Substitutions in a nanobody against a gamma-butyrobetaine hydroxylase-like domain

The binder covers a surface formed mostly by β-strands near the target's N-terminus, along with a connecting loop and the end of a C-terminal helix. Hydrophobic side chains lie here alongside histidines and acidic residues. The target is the gamma-butyrobetaine hydroxylase-like N-terminal domain-containing protein of Methylacidiphilum caldifontis, and the binder is a nanobody that meets it with all three CDR loops.

Target sequence: MIFPRHVDIVGHYLAIQWNDQSESLILLEKLRKNCPCALCQGESTILTQKKAPSLSYSPQSMELKETRIVGSYGLQCFWADGHQTGIYPFSLLYELGKENS

Starting nanobody: QVQLQESGGGLVQAGGSLRLSCAASGTIYRLLSDGWYRQAPGKEREFVAAIYREGVTSYADSVKGRFTISRDNAKNTVYLQMNSLKPEDTAVYYCAVSDFSFRRFKPTTYWGQGTQVTVSS

Computed backbone of the complex, before any changes:
């Protein structure tokens, strides 16, 4: 199973070194826009339609203050705008880092 | 280590244009960003523009619409196109490169020596 050995916030990036020794740099803007929580996935989504988030982003919504490992499966992200409901599965973070390499 | 060579500064009339260049040499492990900063006499160094490894750009409000940052990855060179220059753009312009090492798990920012831009009215 993939899990992070080291996670840190580095400027505008989330830096992750994985247990398979692979490395990810994920732009914080990309991380925020891919937040998996119900609010960011869109309460405006009706039935099966996918819809862009209707939330207005600010500089604080792209500033990551802290991360916390949740269980054995995910990383909770705490943003400067107070948003903290996103728990990113490690598999999601791994895929986001591949697209960003 | 990374060395930065800036060029393209000079004297220009208000409303004119200049293009700054910053060529990087040495070992870059994982480029985080290239940026331009400026410092006018008696003032603190201020952010002007940045380009990130994904190509996303960011600009200070005072230069939006007038300045454009770009990068030539083959040459490890970043450019700042400065149009519609104003006397308040007069400053020493510094190139900055942020690099990240997963081995040390630590970022390093390298700075150029600066190039003078003077905009006369």

Numbering is sequential along each chain, with no antibody scheme applied. Every structure, and every gain, loss or tie, is a computational estimate rather than a measurement. Each mutant is built from and compared with the working design, the best so far, and all substitutions are in the binder.

1. Y52N changes a CDR2 tyrosine that hydrogen-bonds to the target's H12 and rests against H12, Y13 and L27. The substitution is predicted to make the binder bind worse. Asparagine only grazes Y13 and L27, and the hydrogen bond is gone. It is probably too short to fill the ring's place.

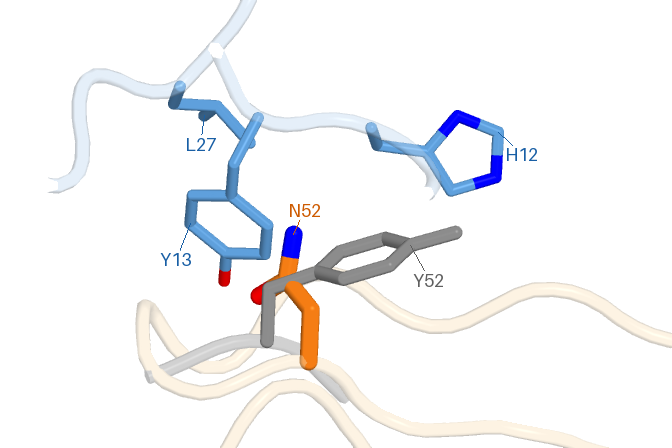
Y52N beside target H12, Y13 and L27, with the old side chain gray, the new one orange and target residues blue. These views use one predicted model apiece and draw its polar contacts as dashes; the text goes by what most predictions agree on, which may be fewer bonds.

2. F105Y adds a hydroxyl to a CDR3 ring lying against the target's H6, D8 and A15. In this mutant the modelled interaction is greatly weakened. No reliable pose emerges, so the cause is uncertain, though the longer ring may not fit.

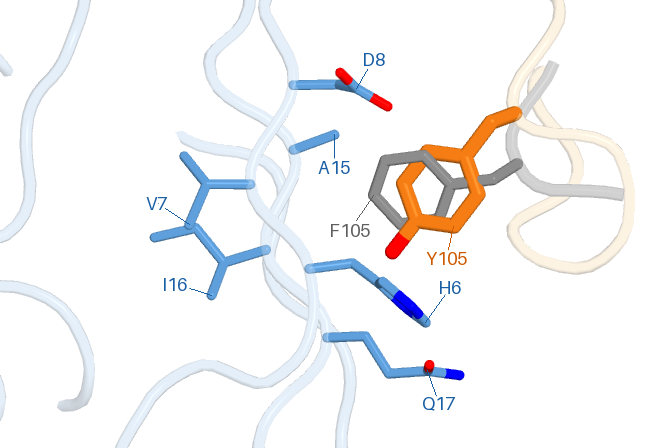
F105Y with target H6, D8, A15 and Q17.

3. L32I alters a CDR1 leucine that touches target Y13 and L25 and makes a backbone hydrogen bond to Y13. Predicted affinity decreases sharply, and the binder cannot be placed with confidence. Isoleucine is similarly hydrophobic but branches at the β-carbon, next to the backbone, so shape may be the problem.

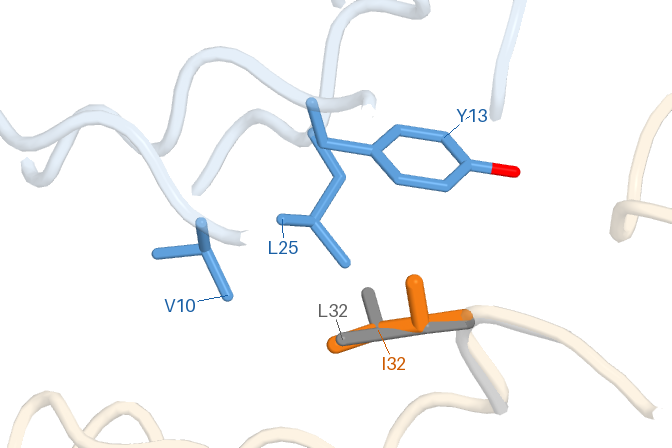
L32I with target V10, Y13 and L25.

4. R30S replaces a CDR1 arginine that forms a salt bridge with target E23 and lies across L25. The change seems to hurt predicted binding. Serine loses the bridge and scarcely reaches L25, and either loss could be responsible.

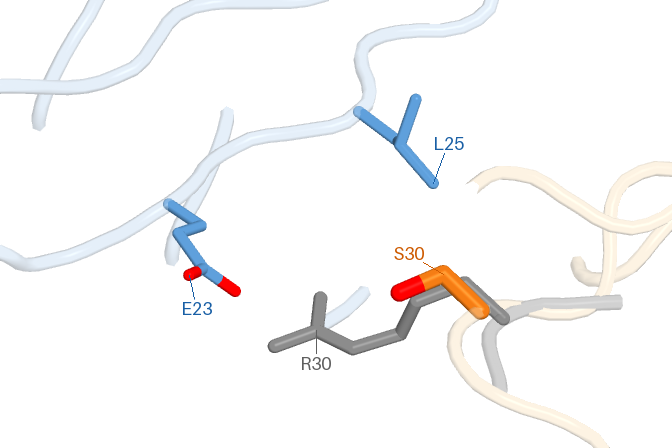
R30S with target E23 and L25.

5. L32T puts a small polar residue in place of the leucine touching target Y13 and L25. The mutant is expected to bind worse. Threonine keeps the backbone hydrogen bond and contact with Y13 but misses L25, while the binder's Y52 loses its contact with Y13. Leucine's reach probably helps hold this cluster together.

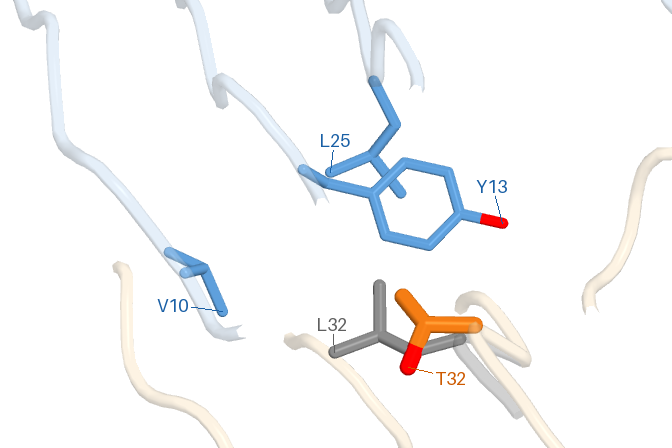
L32T with target V10, Y13 and L25.

6. L32V shortens the same leucine over target Y13 and L25 while keeping it hydrophobic. The computed interaction is much weaker, with no dependable pose. Isoleucine, threonine and valine are all β-branched, which suggests that this site prefers leucine's more distant fork. Why threonine suffers least is unclear.

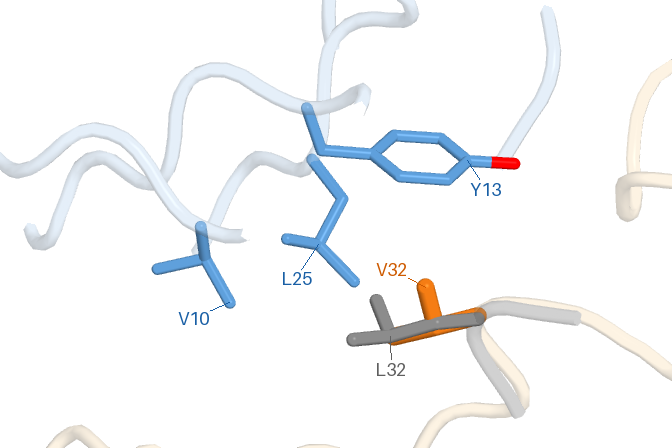
L32V with target V10, Y13 and L25.

7. F102Q removes a CDR3 ring that sits against target A15, E23, S24 and L25. Predicted affinity falls steeply, and no convincing complex is found. A flexible, polar glutamine is probably a poor replacement for a flat hydrophobic surface spanning neighboring strands.

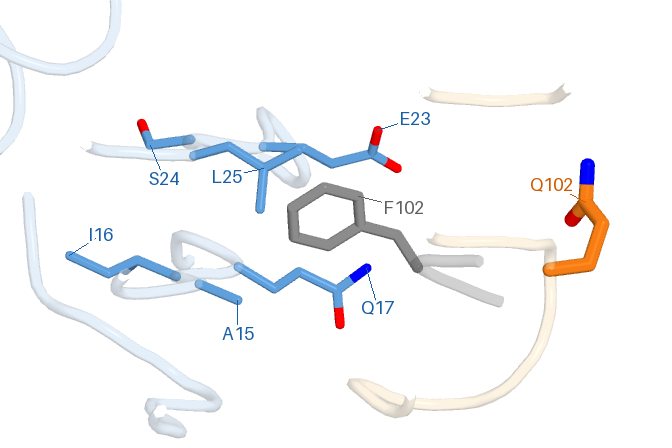
F102Q laid onto the earlier design's pose, with target A15, E23, S24 and L25.

8. E54V replaces a CDR2 glutamate that hydrogen-bonds to target Y13 and touches Y13, L27 and N100. The change seems to do little to predicted binding, and it is not kept. Valine touches only the target's N100, so the glutamate's other contacts appear dispensable.

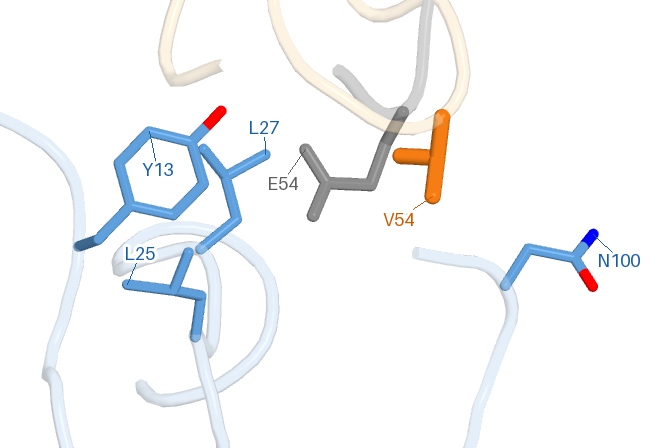
E54V with target Y13, L27 and N100.

9. P107H changes a CDR3 proline resting on target V10. The mutant is predicted to bind better and becomes the working design. Histidine also rests on V10, while the binder's E54, F100 and F102 lose contact with target L27, L25 and S24, respectively. These contacts do not explain the gain, although removing proline's backbone constraint might let the loop settle differently.

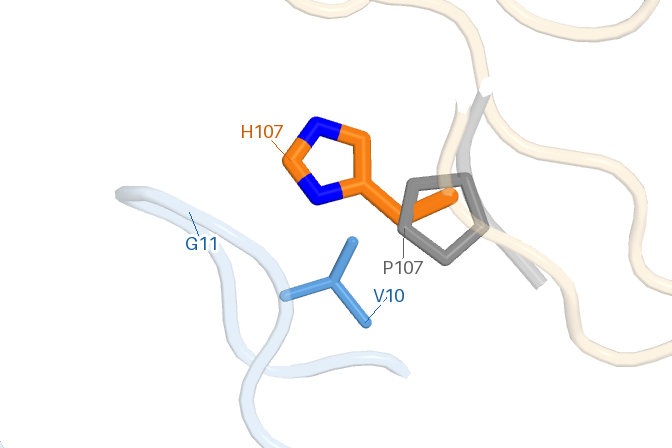
P107H with target V10 and G11.

10. F102H and F105L together replace the rings lying on target A15, E23 and L25 and on H6, D8 and A15, respectively. The modelled interaction is severely weakened, and no trustworthy pose results. The pair cannot separate the two effects, although mutant 7 makes a polar residue at binder position 102 suspect.

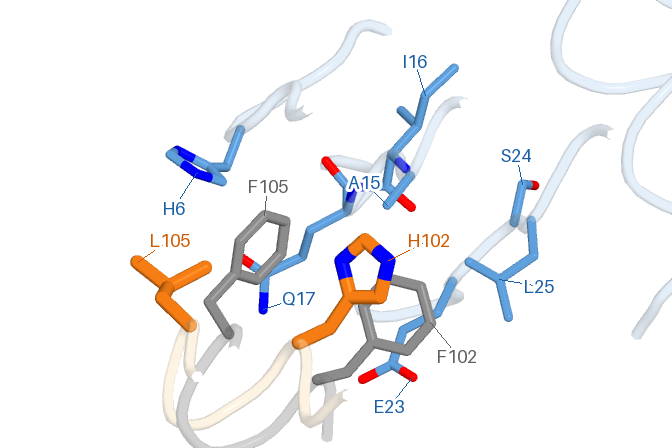
F102H and F105L with target H6, A15, E23 and L25.

11. R53Q changes a CDR2 arginine that lies on target Y13 and L25 and bonds to Y13 through its backbone. Predicted affinity is roughly maintained, and the working design stays as it is. Glutamine keeps its hold on Y13, leaves L25 and hydrogen-bonds to target N100. The binder's E54 trades its hydrogen bond to Y13 for a salt bridge with target K30. Gains and losses may simply balance.

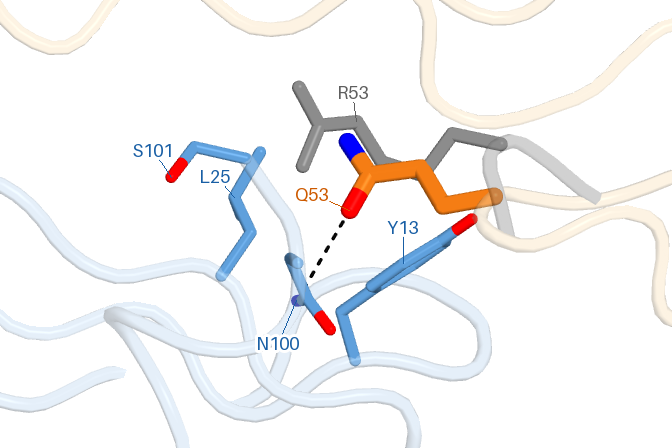
R53Q with target Y13, L25 and N100.

12. F100Y and F105L alter the CDR3 rings that touch target V10 and A15, and H6, D8 and A15, respectively. The pair seems to help predicted binding, and both are carried forward. The binder's Y100 keeps the old ring's contacts and adds a hydrogen bond to D8. Its L105 touches only H6, and its F102 now reaches target Q17. The new bond is a plausible benefit, but neither substitution can be credited alone. Leucine's acceptance here points toward F102H as the trouble in mutant 10.

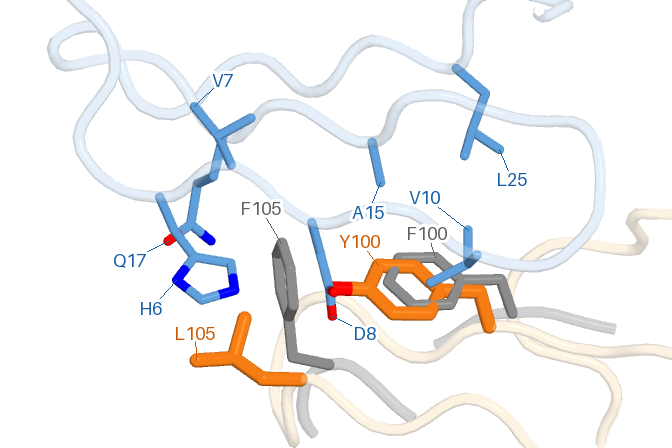
F100Y and F105L with target H6, D8, V10, A15 and Q17.

13. L32V and Y52F are combined. The leucine at this stage touches target V10, Y13 and L25, with its backbone bond to Y13, while the tyrosine hydrogen-bonds to H12 and lies against H12 and Y13. The mutant is expected to bind worse. Valine retains only contact with Y13, and phenylalanine touches H12, Y13 and L27 without a hydrogen bond. Since valine was harmful alone, the missing hydroxyl need not be to blame.

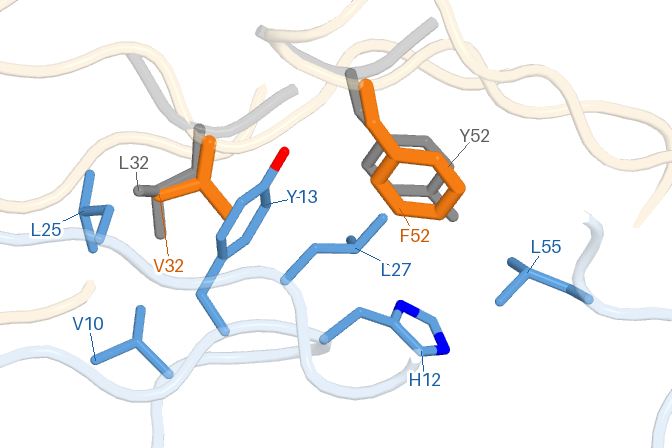
L32V and Y52F with target V10, H12, Y13, L25 and L27.

14. F102L puts an aliphatic side chain in place of the ring now covering target A15, I16, Q17, E23 and L25. The computed interaction is drastically weakened, and the pose becomes unreliable. Hydrophobicity alone appears insufficient, perhaps because leucine lacks the ring's breadth and flatness.

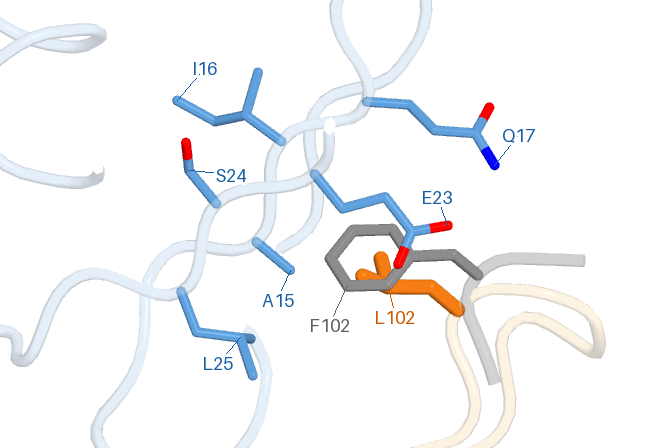
F102L with target A15, I16, Q17, E23 and L25.

15. R30Y exchanges the arginine that pairs with target E23 and covers L25 for an aromatic residue. Predicted affinity decreases. Tyrosine touches both and hydrogen-bonds to E23, so lost packing is not an obvious cause. Its rigid bulk may fit less comfortably.

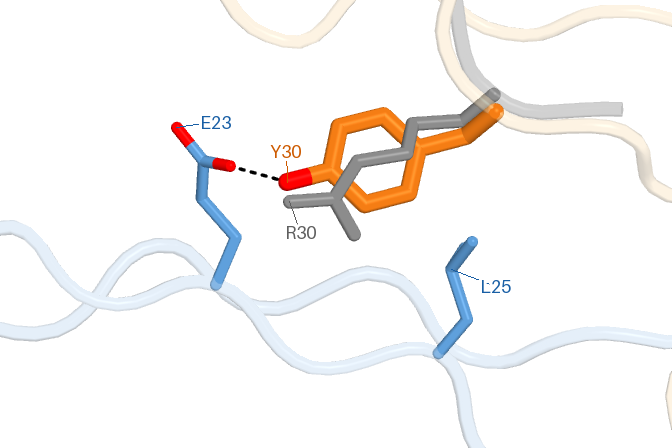
R30Y with target E23 and L25.

16. R30N places a short, neutral amide at the same position, where arginine meets target E23 and L25. The change seems to leave predicted binding about level, and arginine is retained. Asparagine keeps contact with L25 without a salt bridge, so that bridge appears optional. Read with serine and tyrosine, this suggests that the position needs to reach L25 without a bulky ring.

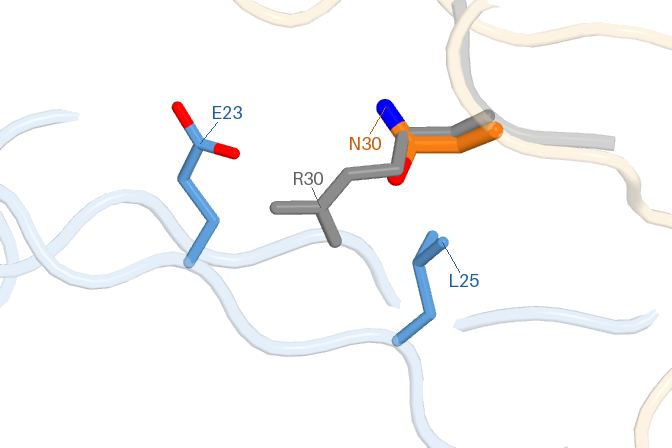
R30N with target E23 and L25.

17. L105D introduces an acid where leucine touches target H6. The mutant is predicted to bind worse. Aspartate gives up that contact and sits close to the target's D8, also negatively charged. The binder's Y100 loses its hydrogen bond to D8, and F102 its contact with target Q17. Charge repulsion is the likely cause.

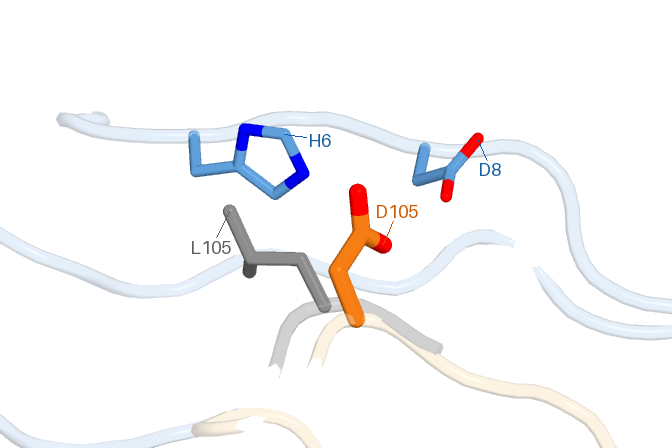
L105D with target H6 and D8.

18. F102Y adds a hydroxyl to the ring on target A15, I16, Q17, E23 and L25. The modelled interaction is much weaker. Tyrosine keeps these contacts except Q17 and adds a hydrogen bond to the backbone of target S24, so the contacts hardly explain so large a loss. The site may be too snug for the extra atom, or may bury it at a cost.

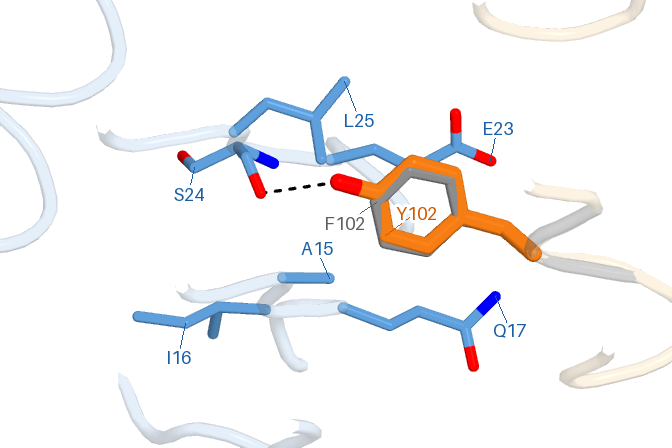
F102Y with target A15, I16, Q17, E23, S24 and L25.

19. L105R introduces a long, basic side chain where leucine touches target H6. Predicted affinity increases, and the mutant becomes the working design. Arginine lies against H6, hydrogen-bonds to it and forms a salt bridge with target D8, although the binder's F102 loses contact with Q17. The opposite result with aspartate supports charge complementarity as the reason.

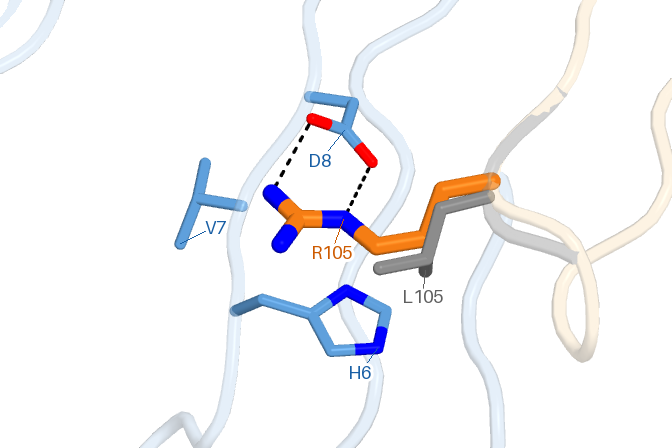
L105R with target H6, V7 and D8.

The best design overall is mutant 19, which differs from the start by F100Y, F105R and P107H, all in CDR3. It is predicted to bind far better than the starting nanobody, and its interface is modelled with confidence.

Final nanobody: QVQLQESGGGLVQAGGSLRLSCAASGTIYRLLSDGWYRQAPGKEREFVAAIYREGVTSYADSVKGRFTISRDNAKNTVYLQMNSLKPEDTAVYYCAVSDYSFRRRKHTTYWGQGTQVTVSS

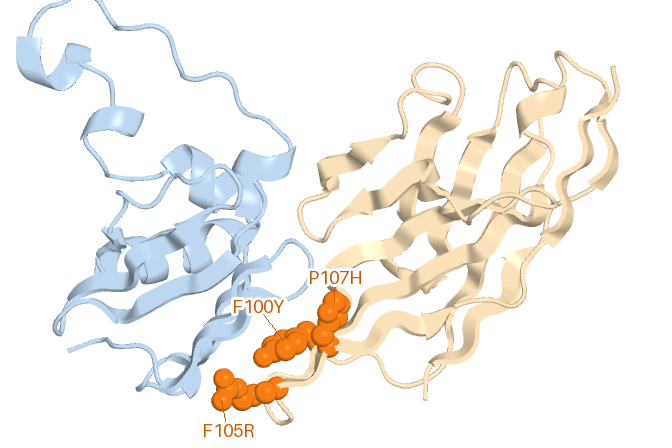
The whole final complex, with the target pale blue, the binder pale orange and side chains that differ from the start shown as orange spheres.

The predictions favor a binder that fits the target's central hydrophobic surface closely. Binder position 102 calls for phenylalanine over target A15, I16, E23 and L25, since smaller, polar and hydroxylated replacements all fare badly. Position 32 calls for leucine against target V10, Y13 and L25, with β-branched residues best avoided. Position 52 appears to need an aromatic ring beside target H12, Y13 and L27, though the value of its hydroxyl is unresolved.

Near target H6 and D8, the predictions favor a positive charge and hydrogen-bond donors. Arginine is the preferred residue at binder position 105, where aspartate and tyrosine are unfavorable. Tyrosine at binder position 100 also reaches D8, though it was introduced only as part of a pair. Histidine at position 107, over target V10, is preferred to proline for reasons the contacts leave open.

Elsewhere there is more freedom. Binder position 53 accepts glutamine and 54 accepts valine, while 30 accepts arginine or asparagine against target L25 but disfavors serine and tyrosine. Added polar bonds are most promising around target D8, and are not expected to make up for disturbing the fit at the center.